Engineer: The target is an HTH merR-type domain-containing protein from Actinomycetes.

Target sequence: MRGDPTPRSARGVYGISVASELSGIPPQTLRHYERRGLLTPARSDGGTRRYSDDDLARLKRISQLVDQGVNLVGVAHILDLESKNDQLKADYSALELLNAKLKTRQNPERAAAPRQCRGEARREAV

Starting binder: SDEEEEIDEMSVEEGMKIIEDTAAYMGSKKIYKAAMKAMKEAKKEAKSEKDLKRRLFRIMLRLLKIMWNQ

Here is the predicted structure of the unmutated complex.
Amino acid sequence: MRGDPTPRSARGVYGISVASELSGIPPQTLRHYERRGLLTPARSDGGTRRYSDDDLARLKRISQLVDQGVNLVGVAHILDLESKNDQLKADYSALELLNAKLKTRQNPERAAAPRQCRGEARREAV
Amino acid sequence: SDEEEEIDEMSVEEGMKIIEDTAAYMGSKKIYKAAMKAMKEAKKEAKSEKDLKRRLFRIMLRLLKIMWNQ
């Protein structure tokens, strides 16, 4: 288990009053968003919410969607889809790396050892 | 009161680091110099550690408002 080498953008730094002031979202509503699972701020030793830069960006995103008339169920779905999109981008990067290693396997003068494919039957180009 | 608890929980070192990191991230020499100057003035004028924390909190908040409004 790692300590907390959390990336700077994900490090919980800001209290609820700062987050409220920056987002324009009242503290009561911020607590509600957390309860709905729209964000999960870190907690200090004293149990105080600590919002990160990523949390503030997420709150800005929530505000944009709410301003567009999206209800919180819809906001949750959109945030989930955005998270899945990030994961797919990471998977795509890993697949590109594996694909490059498969080419190296076909041309072994560049490689120390072959690597397995990620199991995609067909590769998507984006 | 939420603000008061947040100010109390923030260390002076933490507050200064947030201000400097935020000002540097924003990429403006003018804003960075203003932030550094404001921190120096806060250190000179603060009457107590708590007063210093309040001053740093205010500087941090002003800086963050500029960053997030843009």

Analyst: All structures and outcomes here are computed predictions, plausible but not verified by measurement.

Engineer: The first step changes the binder by T22L, F57Y and N69T. What happens?

Analyst: Binder F57 rests against target V18, while T22 and N69 have no lasting target contact. The modelled interface deteriorates sharply. The variant has no reliable placement on the target, and the loss cannot be assigned to any one change.

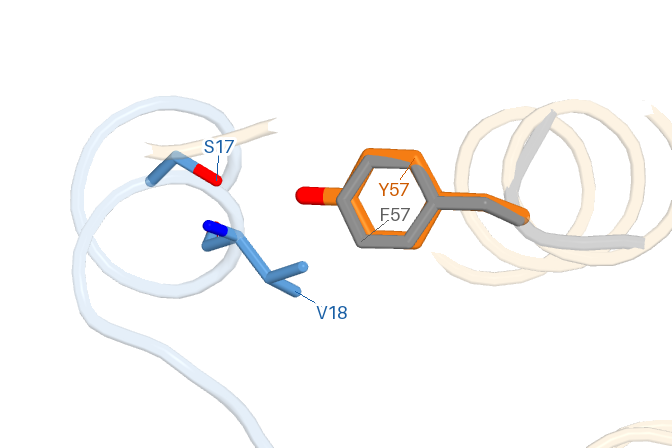
Binder change F57Y is overlaid on the earlier pose near target S17 and V18, with the old side chain gray, the new one orange and target residues blue. The close-ups each come from a single predicted structure, whose polar contacts are dashed; only those that persist from model to model count as bonds in the text.

Engineer: Back on the starting design, what about T22L alone?

Analyst: This threonine in binder helix 2 has no steady partner on the target. With leucine, the modelled interaction gets weaker. No dependable pose emerges, so the contacts don't explain why.

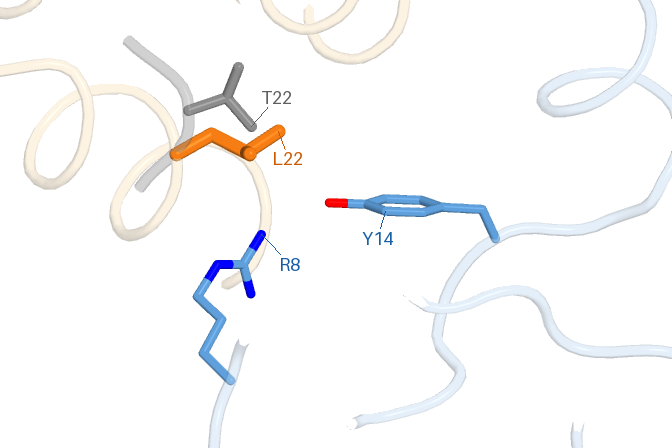
Binder change T22L is shown with target R8 and Y14.

Engineer: And T22L together with E6Y and K43M?

Analyst: Binder E6, in helix 1, lies against target G15 and S17, hydrogen bonding to S17 and the backbone of I16 and S17. Binder T22 and K43 make no steady contact. The modelled interface improves greatly, and this becomes the working design.

Y6 hydrogen bonds to the backbone of target V13 and nestles against Y14, G15, V18 and R50. Binder L22 only grazes the target, and M43 has no lasting contact. Binder M60 now meets target Y14, and binder W68 trades target A57 for S23. A ring covering more surface is a plausible reason, though this step doesn't isolate it.

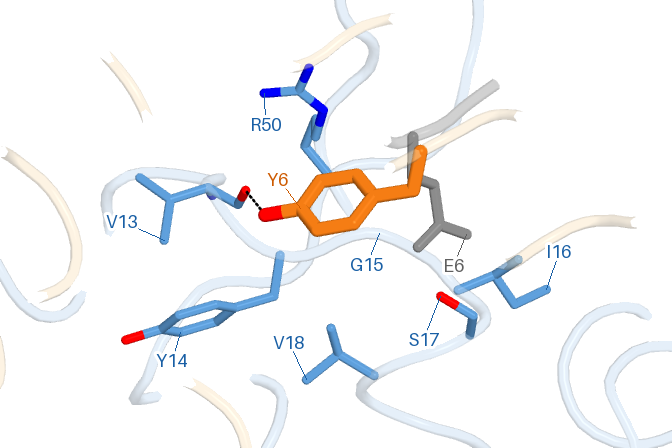
Binder change E6Y is shown among target V13 through V18 and R50.

Engineer: From there, what do Y6S, M60V and N69Q do?

Analyst: Binder Y6 and M60 both lean on target Y14, and N69 brushes target K60. The modelled interaction gets much weaker, with no trustworthy pose. The smaller serine and valine may leave target Y14 poorly covered.

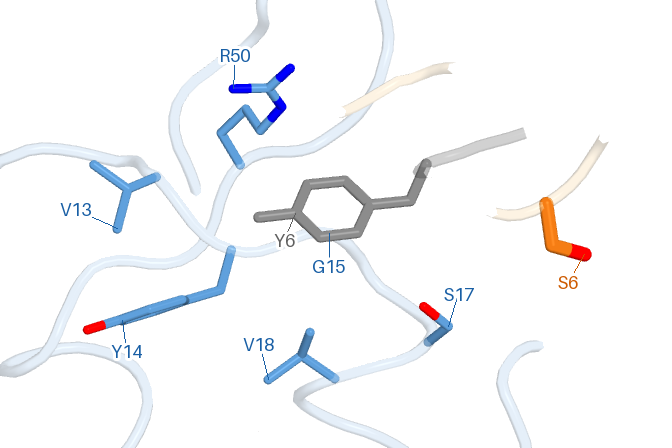
Binder change Y6S is overlaid on the earlier pose beside target V13, Y14, V18 and R50.

Engineer: How about L22E, L64F and N69W?

Analyst: Binder L64, in helix 4, sits against target Y14, L22 and L56. The binder's own L22 skims target R8, Y14 and D53, and N69 skims target K60. Here the modelled interface deteriorates badly, leaving the placement uncertain. Phenylalanine could crowd a site that fits leucine, or glutamate could repel target D53.

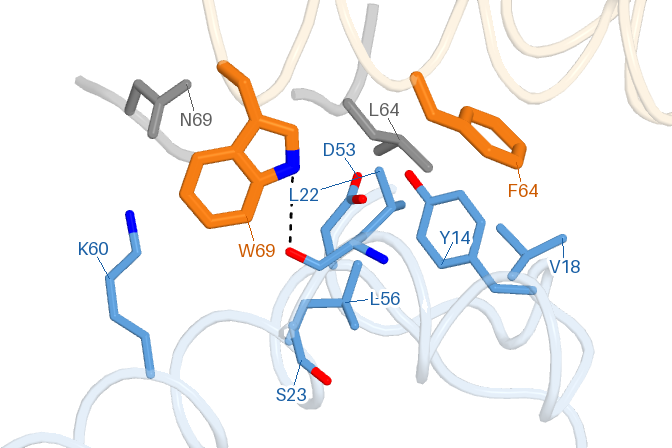
Binder changes L64F and N69W appear with target Y14, L22, L56 and K60.

Engineer: What comes of D2E, Y6F and E9K, all in helix 1?

Analyst: Binder D2 touches target I16 and forms a salt bridge with R31. Binder Y6 bonds to target V13's backbone, while E9 hydrogen bonds to target S44 and T48 and pairs with R50. The result is a far weaker modelled interaction and no settled pose. Lysine probably repels target R50, and phenylalanine lacks tyrosine's hydroxyl, but these effects cannot be separated.

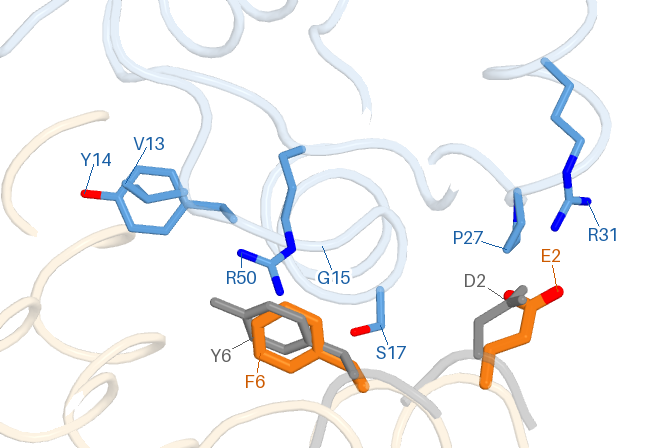
Binder changes Y6F and D2E are overlaid on the earlier pose near target V13, Y14, R31 and R50.

Engineer: Suppose the working design takes only F57Y.

Analyst: Binder F57, in helix 4, contacts target V18. The modelled interface improves, and the change is carried forward. Y57 keeps that contact and adds a hydrogen bond to target S17, which likely explains the gain. The same change was part of the losing first step, so its value may depend on context: binder E6, which bonded to target S17, was still present then.

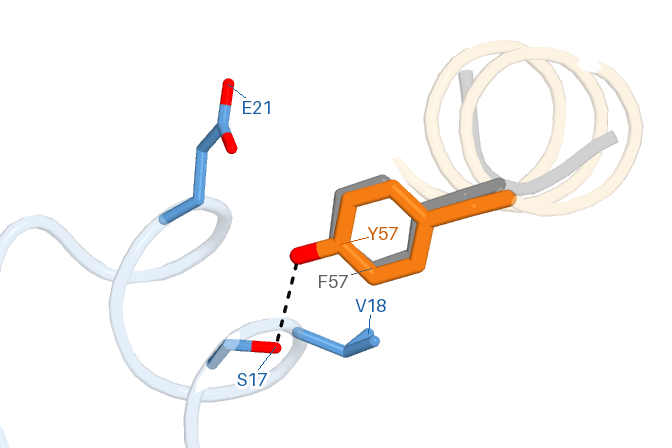
Binder change F57Y is shown beside target S17, V18 and E21.

Engineer: What about E5M, E9F and I18M?

Analyst: Binder E5 grazes target T48, E9 engages target S44, T48 and R50, and I18 lies on target V13 and Y14. The modelled interface deteriorates severely, and no clear pose remains. Phenylalanine cannot supply glutamate's hydrogen bonds or salt bridge, although either methionine may also contribute.

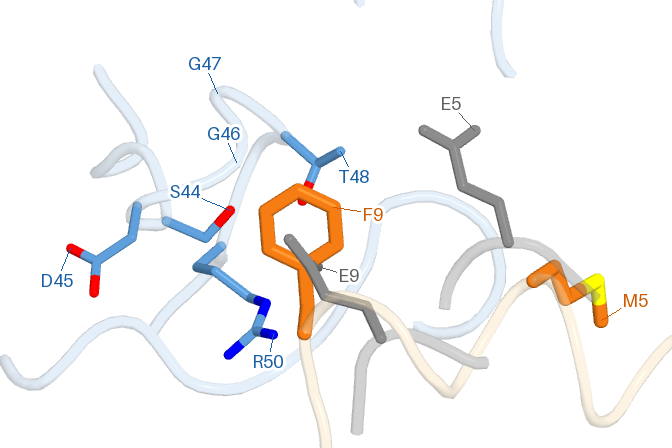
Binder changes E9F and E5M are overlaid on the earlier pose by target S44, T48 and R50.

Engineer: And L64W by itself?

Analyst: Binder L64 fits against target Y14, L22 and L56. Tryptophan makes the modelled interaction much weaker. It contacts target V13, Y14 and V18, giving up the leucines. Binder E9 picks up target G46 but loses its salt bridge to R50, and binder Y6 loses target V18. The bulky ring seems not to fit leucine's place, disturbing helix 1 as well.

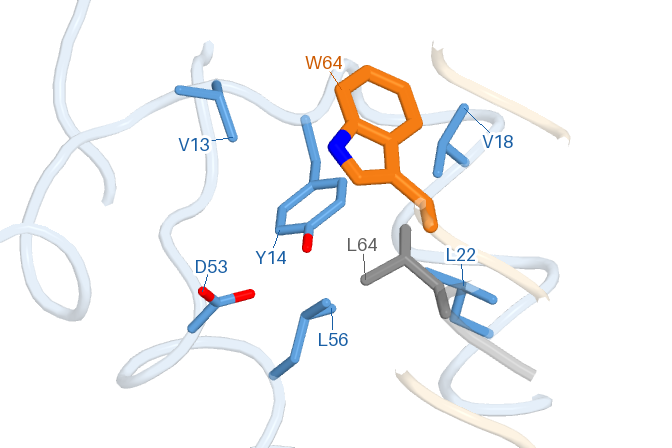
Binder change L64W is shown among target V13, Y14, V18, L22 and L56.

Engineer: The next step combines E9R, Y25Q and L61I. How does it fare?

Analyst: Binder E9 pairs with target R50, Y25 lightly touches target S9 and D53, and L61 rests on target V18 and E21. There is a large deterioration in the modelled interface. The binder shifts, and none of the new residues holds a steady contact. Binder E14 loses its salt bridge to target R50, and K65 leaves target L22. Repulsion between the new arginine and target R50 is one likely cause.

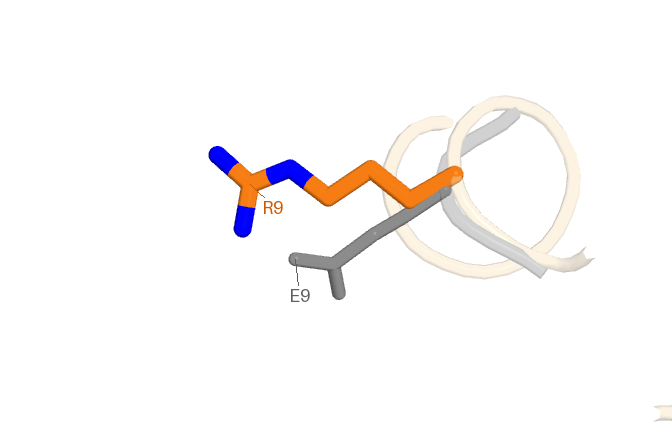
Binder change E9R is shown with the old binder laid onto the new pose, with no target residue near enough to draw.

Engineer: What if Y6E and Y57F restore the original residues, alongside G15M?

Analyst: Binder Y6 covers the target loop from V13 to G15, Y57 bonds to target S17, and the binder's G15 has no steady contact. The modelled interaction gets far weaker. E6 resumes its old bonds to target I16 and S17, while F57 keeps only target V18. Binder K65 settles against target E21, but L64 loses target L56. This suggests that glutamate's hydrogen bonds don't make up for the tyrosines, though M15 could also matter.

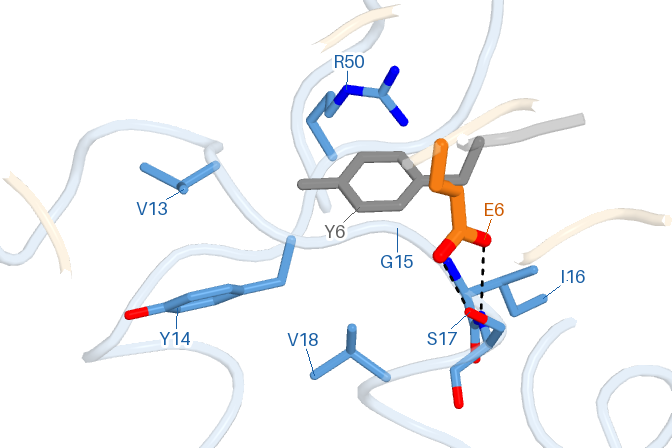
Binder change Y6E appears with target V13 through V18 and R50.

Engineer: How do E3D, Y6I and W68E turn out?

Analyst: Binder E3 sits near the like-charged target E21, and Y6 lies on the loop around target Y14. Binder W68 spreads over target L22, S23, L56, L59 and K60. The modelled interface deteriorates markedly, without a credible pose. Removing both rings probably costs packing, and glutamate is a poor match for a leucine-rich patch.

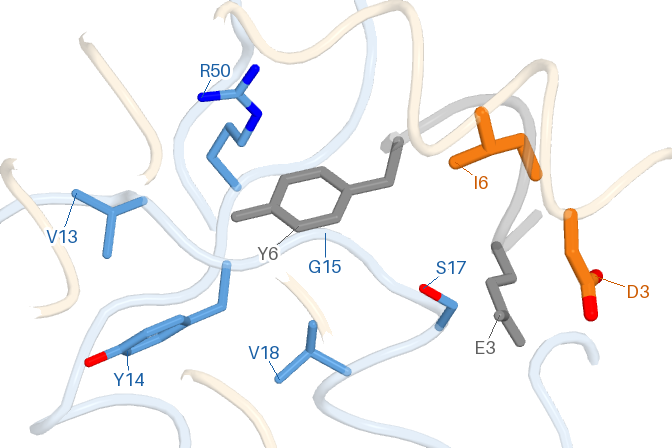
Binder changes Y6I and E3D are overlaid on the earlier pose near target V13, Y14, S17 and R50.

Engineer: What does M60F do alone?

Analyst: Binder M60, in helix 4, presses against target Y14. A much weaker modelled interaction follows, and the binder's position becomes unclear. Flexible, unbranched methionine may fit where a rigid ring cannot, which would also be consistent with the earlier step containing the short, branched valine.

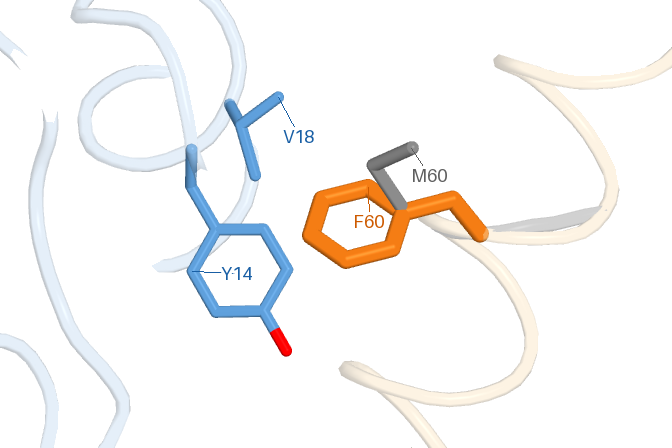
Binder change M60F is overlaid on the earlier pose beside target Y14 and V18.

Engineer: And E3A?

Analyst: Binder E3 puts a negative charge close to target E21. With alanine, the modelled interface deteriorates greatly, and no reliable pose is found. Removing a repulsion would be expected to help, so the contacts don't account for this.

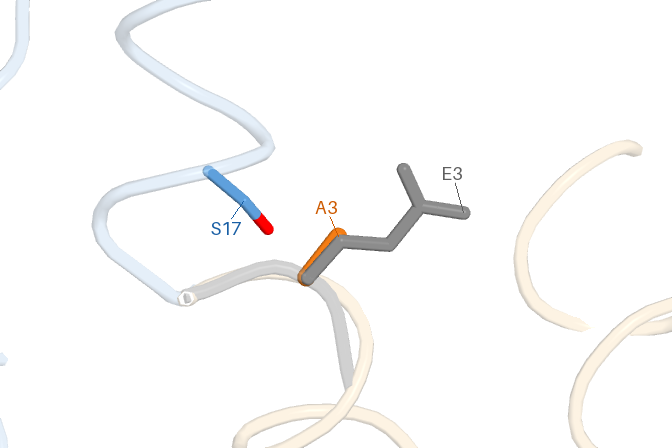
Binder change E3A is overlaid on the earlier pose near target S17.

Engineer: What about D21H, in helix 2?

Analyst: Binder D21 just brushes target R8. The modelled interaction is essentially unchanged, so the working design keeps aspartate. Histidine lies more fully against target R8, and binder W68 gains a hydrogen bond to the backbone of target L22, but binder L64 loses target L56. The gains and the loss may cancel.

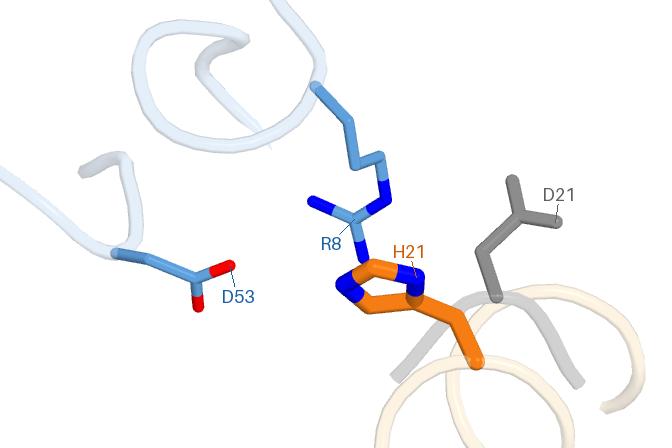
Binder change D21H is shown with target R8 and D53.

Engineer: What happens with L22V, Y25E and L64P?

Analyst: Binder L22 and Y25 make glancing contacts around target D53, while L64 sits on target Y14, L22 and L56. The modelled interaction weakens drastically, with no well-defined pose. Proline probably distorts helix 4 while removing leucine's packing, and the new glutamate may repel target D53.

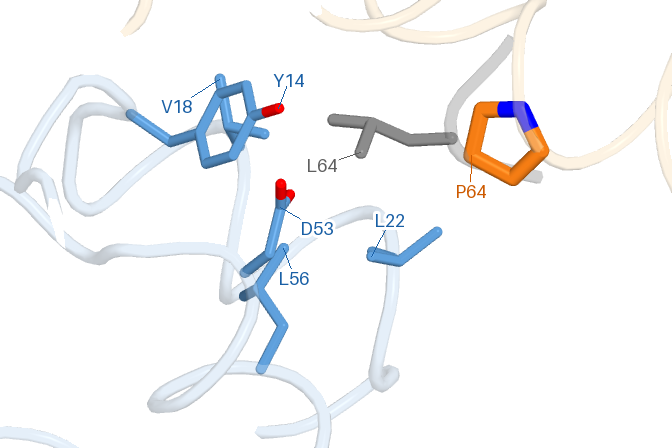
Binder change L64P is overlaid on the earlier pose among target Y14, L22 and L56.

Engineer: And Y6I with nothing else changed?

Analyst: Binder Y6 bonds to the backbone of target V13 and contacts target Y14, G15, V18 and R50. The modelled interface deteriorates steeply, and the binder cannot be placed with confidence. This step isolates position 6. Hydrophobicity alone appears insufficient, as isoleucine lacks tyrosine's reach, flat face and hydroxyl. Serine, phenylalanine and glutamate each lack part of that combination too.

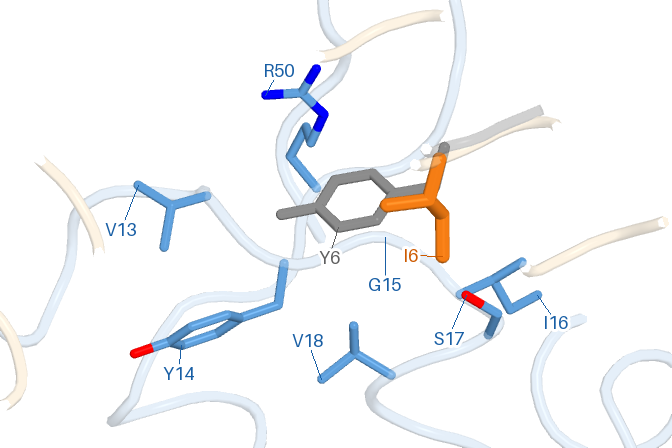
Binder change Y6I is overlaid on the earlier pose with target V13 through V18 and R50.

Engineer: How does E5R fare?

Analyst: Binder E5 makes only faint contact with target T48. The modelled interaction gets much weaker, leaving no dependable pose. So slight a contact doesn't explain the loss, though a positive charge may be unwelcome on a helix that pairs with target R31 and R50.

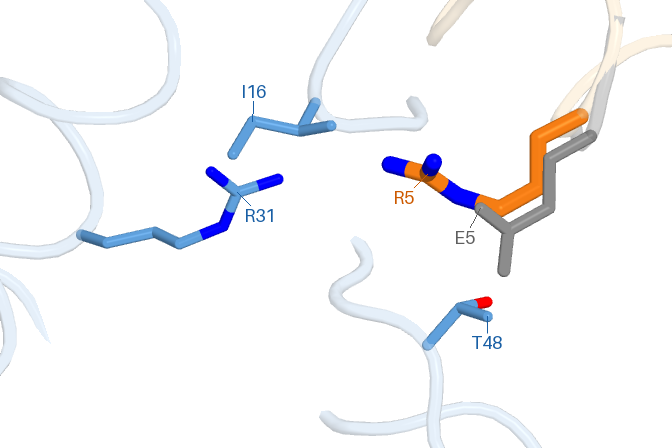
Binder change E5R is overlaid on the earlier pose near target I16, R31 and T48.

Engineer: What about W68D?

Analyst: Binder W68 covers target L22, S23, L56, L59 and K60, and its backbone hydrogen bonds to that lysine. Aspartate makes the modelled interface deteriorate heavily, and the placement is unresolved. A small, charged side chain presumably cannot cover the target's leucines, in keeping with the step that included glutamate here.

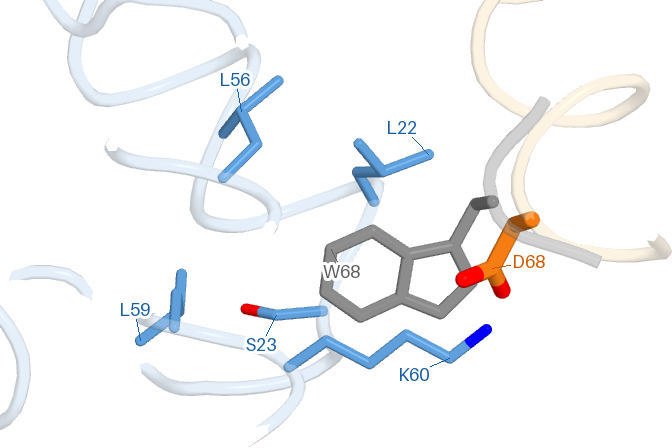
Binder change W68D is overlaid on the earlier pose against target L22, S23, L56, L59 and K60.

Engineer: Which design comes out best overall?

Analyst: The working design carrying E6Y, T22L, K43M and F57Y. Its modelled interaction is much stronger than the starting binder's, and its interface is predicted with confidence.

Final sequence: SDEEEYIDEMSVEEGMKIIEDLAAYMGSKKIYKAAMKAMKEAMKEAKSEKDLKRRLYRIMLRLLKIMWNQ

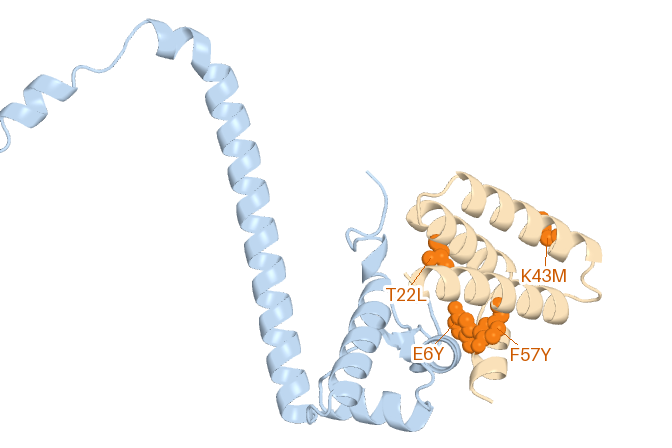
The whole final complex is shown with the target pale blue, the binder pale orange and the side chains that differ from the start as orange spheres.

Engineer: So what does this target want from a binder?

Analyst: The predictions favor an acidic helix 1 with tyrosine at position 6, where it can both cover the loop around target Y14 and bond to the backbone of target V13. Binder D2 pairs with target R31, binder E9 and E14 pair with target R50, and E9 also bonds to target S44 and T48. From helix 2, binder I18 adds nonpolar contact with target V13 and Y14.

On helix 4 they favor a closely fitted, mostly hydrophobic face. That means tyrosine at 57 for target S17 and V18, methionine at 60 for target Y14, leucine at 64 for target Y14, L22 and L56, and tryptophan at 68 over the target's leucine patch. Binder L61 and K65 complete this face around target E21, the lysine through a salt bridge.

They argue against bulky rings at binder positions 60 and 64, isoleucine at 6 and an acid at 68. Positive charge at 9 and proline at 64 also look unfavorable, though these appear only in combination with other changes. Even peripheral residues call for care, since E3A and E5R each greatly weaken the modelled interaction.